User: The target is glyoxalase: MSTDGIQGFCVETRNYGATAAFWRSFGFRAVLETDHGSGQWQHPAGGPYVFIVERHDGDPRTYPVLGVPDAAAFSPAREPDFAQPFTPQHWGVTQAFVRDPDGRYVSLEAPLPEGAGAGHGGHGGPSGASAHQGSGHHA

The starting nanobody is: EVQLVESGGGLVQPGGSLTLSCAASGFTFSNATLAWYRQAPGKKRELVAYIGPDGEKMYMKSVKGRFTISRDNAKNSVYLQMNSLRAEDTAVYYCAAIDLALATKYWGQGTLVTVSS

Co-folded model of the target and the binder:
Amino acid sequence: MSTDGIQGFCVETRNYGATAAFWRSFGFRAVLETDHGSGQWQHPAGGPYVFIVERHDGDPRTYPVLGVPDAAAFSPAREPDFAQPFTPQHWGVTQAFVRDPDGRYVSLEAPLPEGAGAGHGGHGGPSGASAHQGSGHHA
Amino acid sequence: EVQLVESGGGLVQPGGSLTLSCAASGFTFSNATLAWYRQAPGKKRELVAYIGPDGEKMYMKSVKGRFTISRDNAKNSVYLQMNSLRAEDTAVYYCAAIDLALATKYWGQGTLVTVSS
């Protein structure tokens, strides 16, 4: 078992407001926003999200975010070129970065395990549309 | 043992206000991200707001400007001040904590908020 496909894209920008207006002009709407120049945007017609994040160093990148159902069971057909191994993130996922053959980053995100004693009515929790503060602003 | 206990839910009229509280124990509260989620009948649970250990905040767009998340590290508590409540805010509200040291997400039991005339 490998991935659940593209969940969204991270879009880095030097100007959050201007980039948000661009995506709004194509029908995307903010569903979550931070107090510091980032937000998750989704189209009412469905499809993957766009996470816009302001970053002022280096060239802004765009990279896809692939869902991984279970990081511990992650077993792709070929060993990836990891730029960062799966690392717990404060917004509720464990995140890895891999490089494609041209060196482009792809983010892999899996849910964090849920703790014992949590009263969760038997569903997998609210993972997919969770806030993605995973600003891949490092290289 | 990690525990998150929500309180402050209830019945309120449209335009009213409520404050939700969540008391936490069993982890290092000051290092965790705290969040409020909600689940309306027949809908998926959705993130409402979170607050990081450094005070960084994120809000659902439909609540930004009406809801305020805050934390009190001395009391191991996270709060959601909900103002200008609307019928669509009716849901069970859940406290959640993300503990990086344990690499684990924890949930509370939920508190019901009903906005109805």

Advisor: The structures and binding effects discussed here, however plausible, are computed rather than measured.

User: Numbering sequentially along each chain, the binder's CDR3 residue K105 pairs its backbone with target P113 and G115. Should K105E be considered a predicted gain-of-binding mutant?

Advisor: No, it is predicted to lose binding, so the starting design remains the current lead. The mutant has no reliable modelled pose, so its contacts cannot explain the loss.

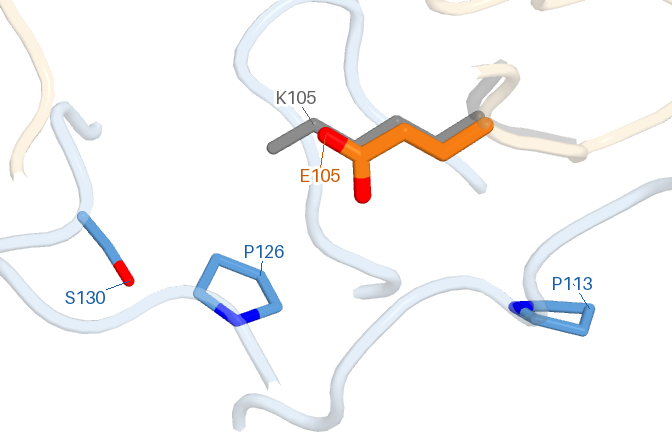
K105E near target P113, P126 and S130, with the old side chain gray, the new one orange and target residues blue. Only one of the repeated predictions is pictured each time, with dashes for its possible hydrogen bonds; the text counts only contacts that most of the models share.

User: I98 in CDR3 rests against target H90, W91 and G92. Would I98Q be expected to raise or lower binding?

Advisor: Lower it, most likely. Glutamine hydrogen-bonds to the target's G92 backbone and touches L112, but leaves H90 and W91. The new polar bond probably cannot replace hydrophobic packing against those rings.

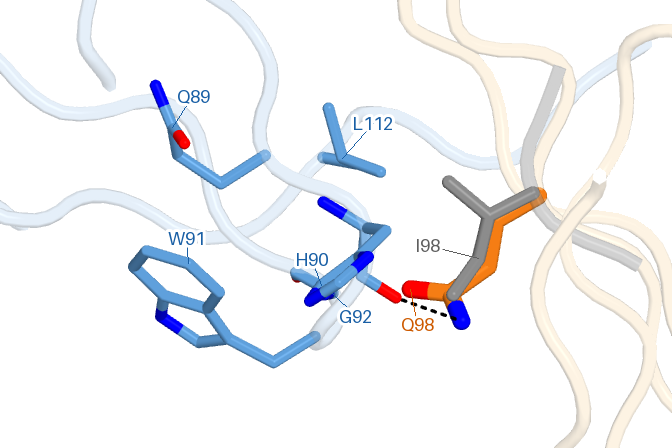
I98Q beside target H90, W91, G92 and L112.

User: Y59 in CDR2 pairs its backbone with target E33. Does Y59R reduce predicted affinity?

Advisor: No, predicted affinity increases, and this becomes the current lead. Arginine keeps the backbone pairing and adds a salt bridge to target D35. A positive charge plausibly suits this acidic stretch, although binder K64 loses its bridge to target E33.

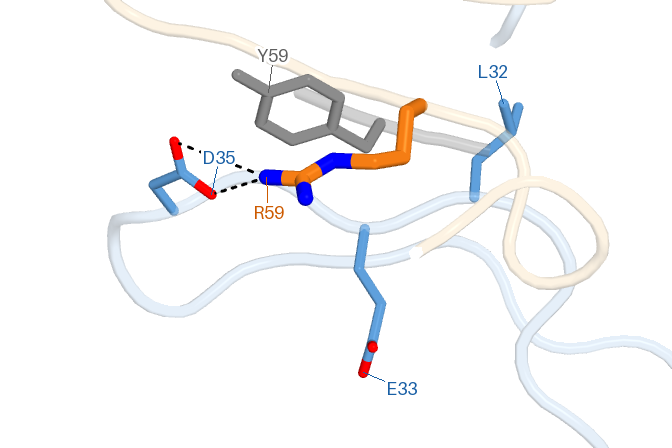
Y59R beside target L32, E33 and D35.

User: Its CDR2 neighbour M58 lies against target L32, E33, T34 and F51. With M58L, does the modelled binder hold on any differently?

Advisor: Yes, it is predicted to hold on better, and the swap joins Y59R in the current lead. Leucine gives up target F51 but keeps L32, E33 and T34. Binder Y50 gains a hydrogen bond to target Q133, as does the binder's K57 backbone to target D35. The shorter, less flexible side chain may let CDR2 settle more snugly.

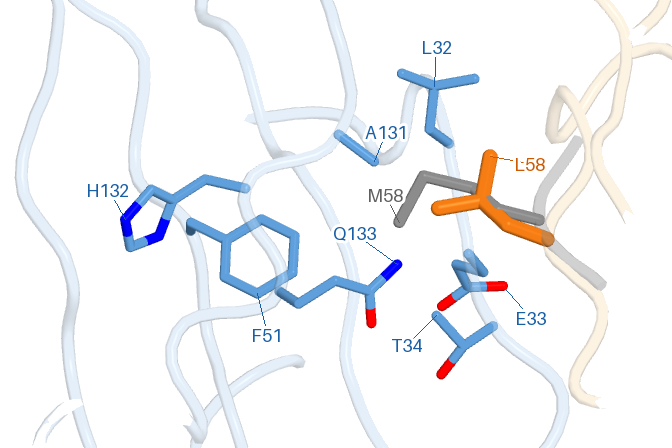
M58L among target L32, E33, T34, F51 and Q133.

User: Binder P53 in CDR2 and L102 in CDR3 have no lasting target contacts, while R59 now keeps just its backbone pairing with target E33. Should P53I/R59Y/L102T count as a predicted gain?

Advisor: No, it is predicted to lose a great deal of binding. Y59 keeps the pairing, and I53 and T102 still don't engage the target. Elsewhere, hydrogen bonds from binder T33 to target H90 and binder K57 to target D35 drop out. Losing proline's rigidity or arginine's charge could contribute, but no swap is isolated.

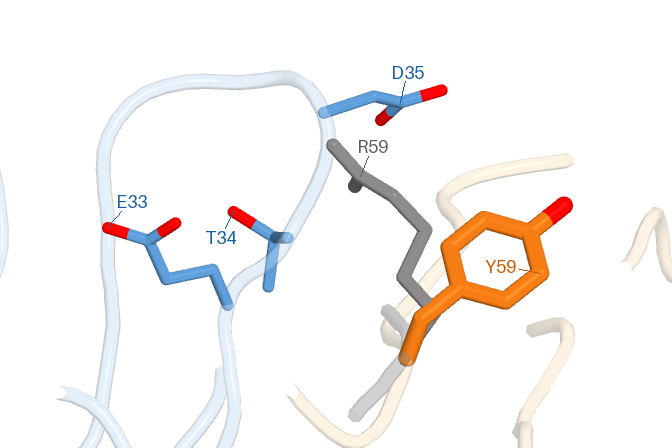
R59Y beside target E33, T34 and D35.

User: Binder L58 sits against target L32, E33 and T34. Relative to the current lead, would L58Y be expected to raise or lower binding?

Advisor: Lower it sharply, the predictions say. Tyrosine leaves those residues and only grazes target H36, while binder L47 loses target L32. The ring is probably too bulky for the space that leucine fills.

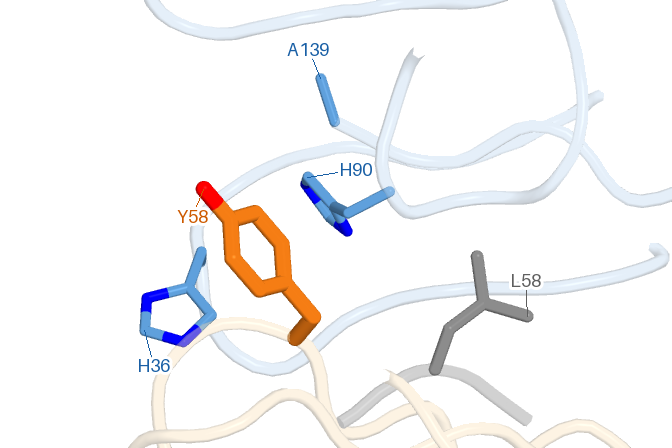
L58Y with the old binder laid onto the new pose, near target H36, H90 and A139.

User: L34 in CDR1, G52 in CDR2 and L102 in CDR3 make no consistent contact with the target. Does L34M/G52A/L102T reduce predicted affinity?

Advisor: No, computed affinity increases, and all three swaps enter the current lead. A52 just brushes target H90, while M34 and T102 stay off the interface. Binder E56 now touches target T34 and binder L58 reaches target Q133, though hydrogen bonds to target H36 and Q133 are lost. The loops may be subtly reshaped, but no single swap can take the credit.

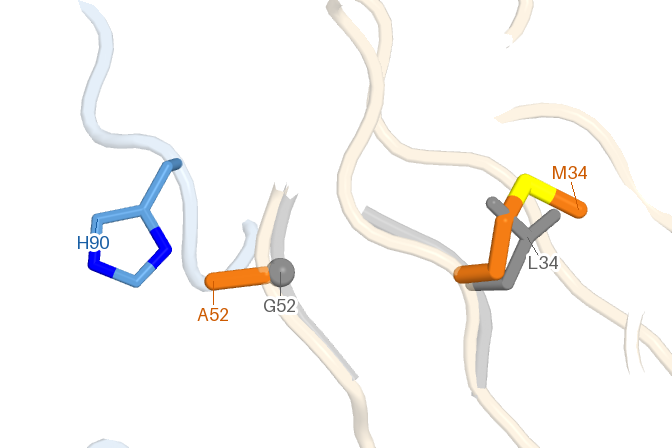
G52A and L34M with target H90.

User: Binder N31 in CDR1 has no regular partner, L58 touches target L32, E33, T34 and Q133, and R59 pairs with target E33. With N31T/L58M/R59Y, does the modelled hold change?

Advisor: Yes, it is predicted to loosen. T31 remains unengaged, M58 trades target Q133 for A131, and Y59 keeps the backbone pairing. Undoing two individually favorable swaps is the likely cause, though N31T may contribute.

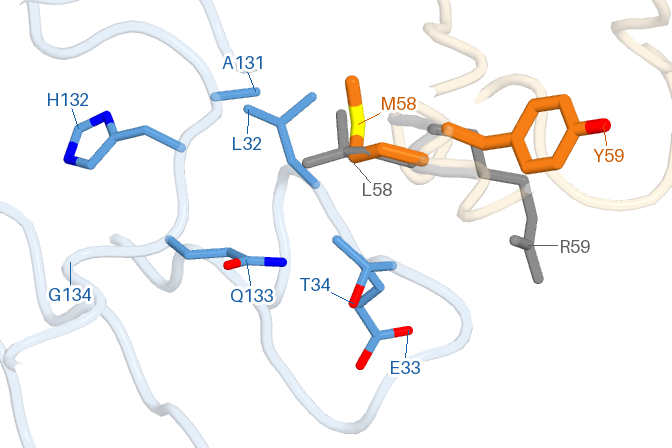
L58M and R59Y beside target L32, E33, T34, A131 and Q133.

User: In CDR2, the K57 backbone bonds to target D35 and L58 covers target L32 through T34 and Q133. In CDR3, A103 touches target P88. Should K57Q/L58I/A103Y be considered a predicted gain-of-binding mutant?

Advisor: No, the predicted loss is large. Y103 reaches target Q89 and L112 as well as P88, but Q57 lets go of D35, and I58 keeps only L32 and T34. A loosened CDR2 edge or crowding at position 103 could be responsible; their effects cannot be separated here.

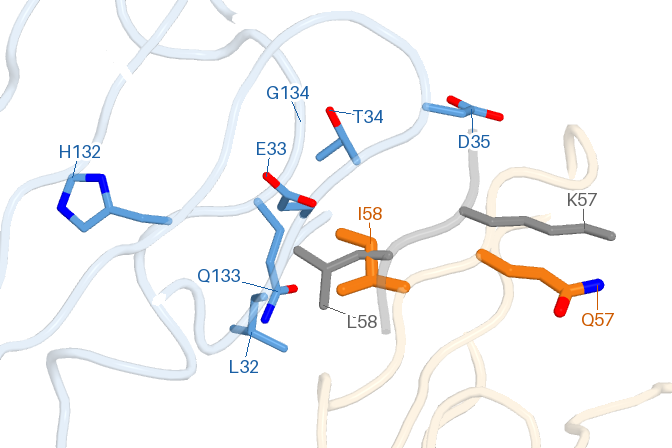
L58I and K57Q beside target L32, E33, T34, D35 and Q133.

User: Y50 in CDR2 leans on target H90 and Q133 and hydrogen-bonds to the G134 backbone. Would Y50Q be expected to raise or lower binding?

Advisor: Lower it, most likely. Glutamine only skims target W91 and A131. Binder R59 regains its salt bridge to target D35, but that apparently cannot make up for the ring's reach and packing.

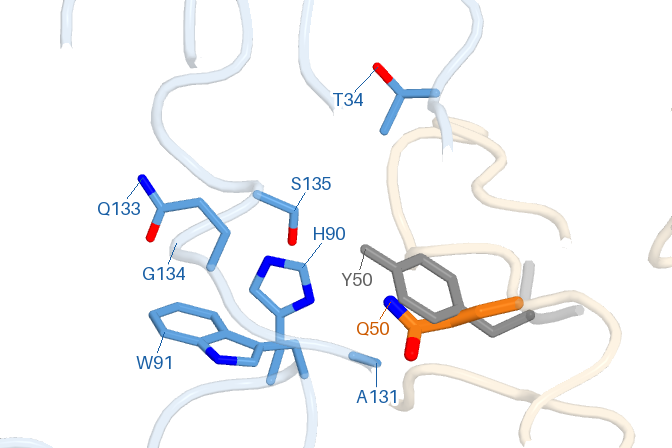
Y50Q among target H90, W91, A131, Q133 and G134.

User: Does Y50N, replacing that same ring between target H90, Q133 and G134, reduce predicted affinity?

Advisor: Yes, modelled affinity decreases. Asparagine hydrogen-bonds to target Q133 but loses H90 and G134. It seems too short to link both parts of the target.

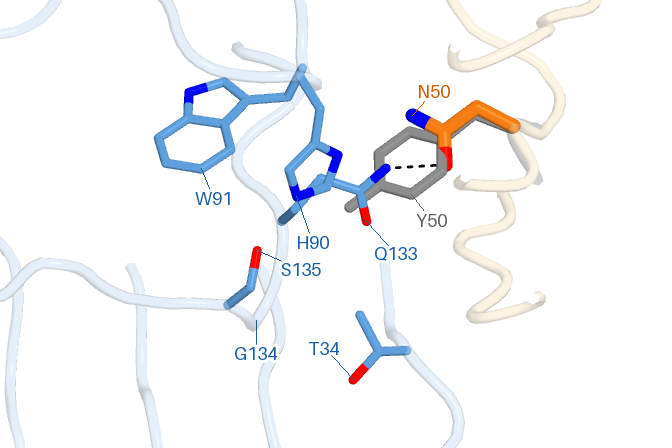
Y50N among target H90, Q133 and G134.

User: Binder A103 rests on target P88. If we swap in A103L alone, does the modelled binder hold on any differently?

Advisor: Yes, it is predicted to hold on far less well. Leucine still touches target P88, so the contacts don't explain the drop. A larger side chain may strain the CDR3 loop.

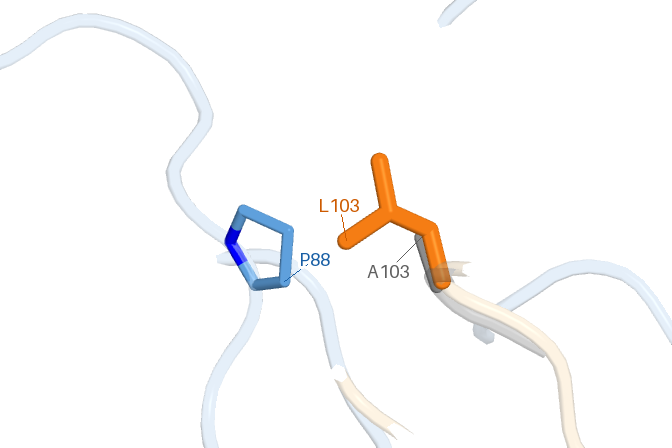
A103L beside target P88.

User: In the current lead, K105 still pairs its backbone with target P113 and G115. Should K105E count as a predicted gain in this setting?

Advisor: No, it is expected to lose binding. The backbone pairing survives, but binder W107 loses its hydrogen bond to target E114. A negative charge near that glutamate may be unfavorable.

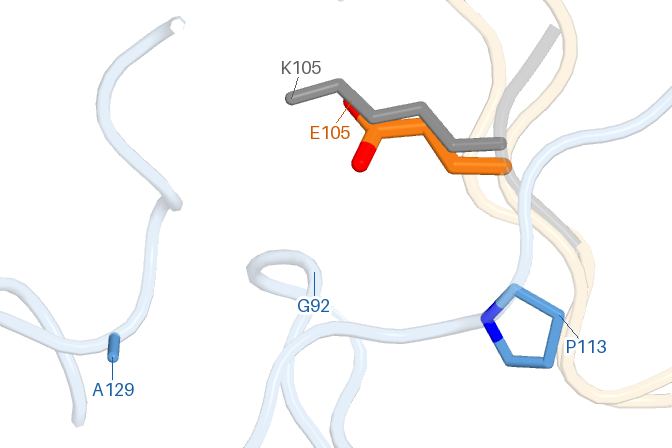
K105E with target G92, P113 and A129.

User: Would K105I, at that same position along target P113 and G115, be expected to raise or lower binding?

Advisor: Lower it, by the predictions. Isoleucine keeps the pairing and even adds contact with target E114. Since a neutral residue also loses, repulsion cannot be the whole explanation; lysine's positive charge or flexibility may itself help.

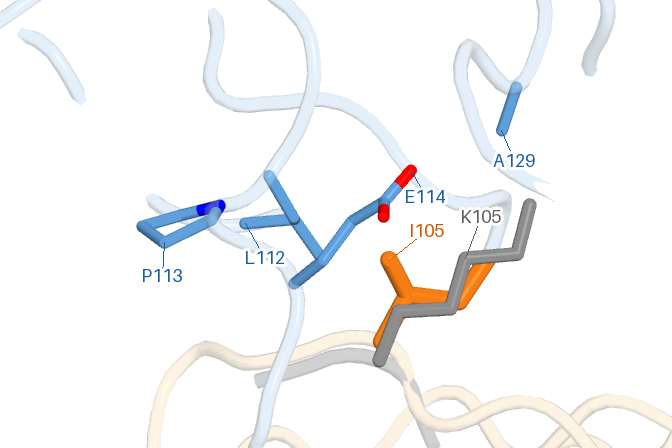
K105I beside target L112, P113 and E114.

User: T33 in CDR1 hydrogen-bonds to the backbone and side chain of target H90. Does T33V reduce predicted affinity?

Advisor: Yes, predicted affinity decreases. Valine touches target H90 without those bonds, and binder I98 loses its own contact with that histidine. Valine is about threonine's size, which points to the missing hydroxyl.

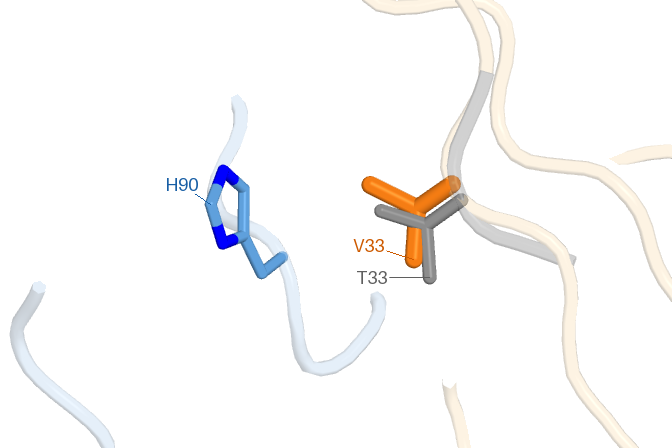
T33V beside target H90.

User: Binder L58 meets target L32 through T34 and Q133, I98 meets target H90 and G92, and A103 meets target P88. With L58P/I98M/A103P, does the modelled hold change?

Advisor: Yes, the predicted hold is far weaker, and no dependable pose emerges from which to read contacts. Proline restricts the backbone and lacks an amide hydrogen, so it could distort either loop, but no one swap can be blamed.

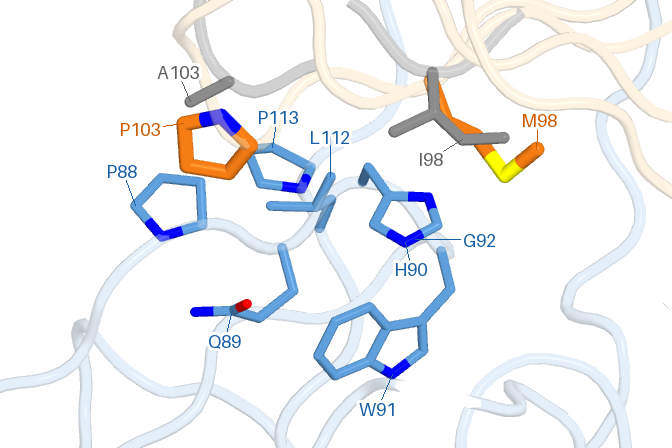
A103P and I98M laid onto the earlier design's pose, near target P88, H90, W91 and G92.

User: Binder Y50 spans target H90, Q133 and G134. Should Y50I be considered a predicted gain-of-binding mutant?

Advisor: No, predicted binding falls steeply. Isoleucine finds no stable partner, binder L58 loses target Q133, and binder K57 loses a hydrogen bond to target D35. Alongside Y50Q and Y50N, this suggests that neither polarity nor hydrophobicity alone replaces tyrosine's ring and hydroxyl.

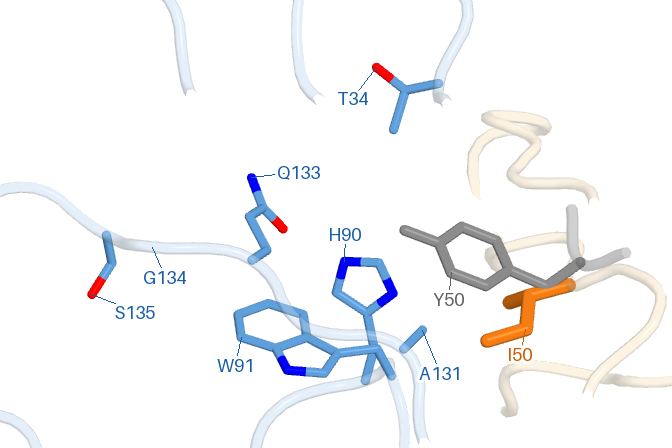
Y50I among target H90, W91, Q133 and G134.

User: Y106 in CDR3 lies against target G115. Would Y106W be expected to raise or lower binding?

Advisor: Neither; predicted binding is about the same, so the current lead keeps Y106. Tryptophan also lies against target G115, and binder Q109 picks up target H120. Either ring seems adequate for covering the glycine.

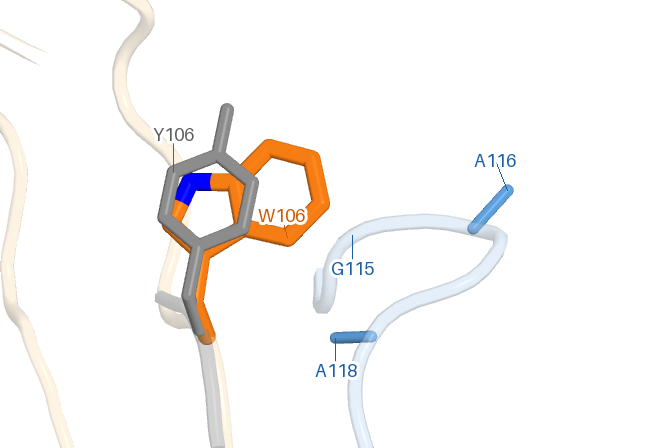
Y106W beside target G115, A116 and A118.

User: Which design comes out best overall?

Advisor: The one carrying L34M/G52A/M58L/Y59R/L102T. It is predicted to bind far better than the start, with a confidently modelled interface.

Its sequence is: EVQLVESGGGLVQPGGSLTLSCAASGFTFSNATMAWYRQAPGKKRELVAYIAPDGEKLRMKSVKGRFTISRDNAKNSVYLQMNSLRAEDTAVYYCAAIDLATATKYWGQGTLVTVSS

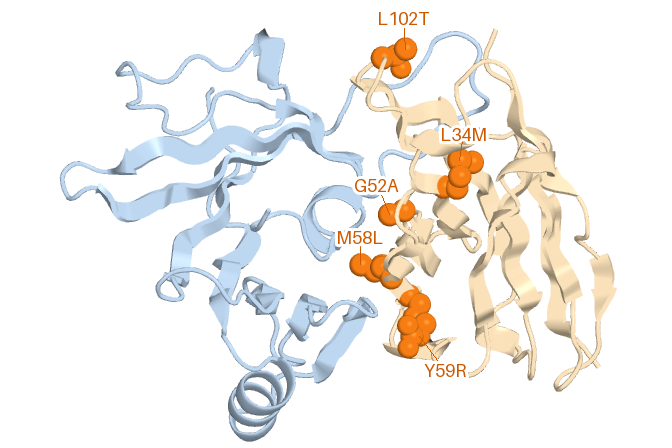
The whole final complex, with the target pale blue, the binder pale orange and side chains that differ from the start as orange spheres.

User: What does this target want from a binder?

Advisor: The predictions favor a binder that engages three patches. Along target V31 to D35, binder K57, R59 and K61 supply backbone hydrogen bonds. Leucine is preferred at 58, and arginine at 59 probably complements the acidic surface, although its salt bridge comes and goes.

Around target P88 to G92, they favor a hydroxyl at binder position 33, hydrophobic isoleucine at 98 and small alanine at 103, with L100 adding packing. Binder Y50 ties this patch to target Q133 and G134. Along target P113 to G119, binder T104 to W107 carry the contact, with lysine preferred at 105 and either tyrosine or tryptophan acceptable at 106. Binder M34, A52 and T102 are supported only as a set.

The predictions argue against tyrosine at 58, leucine at 103, smaller replacements for Y50, valine at 33, glutamine at 98, and glutamate or isoleucine at 105. Prolines at 58 and 103 are also suspect, though they appear only in combination.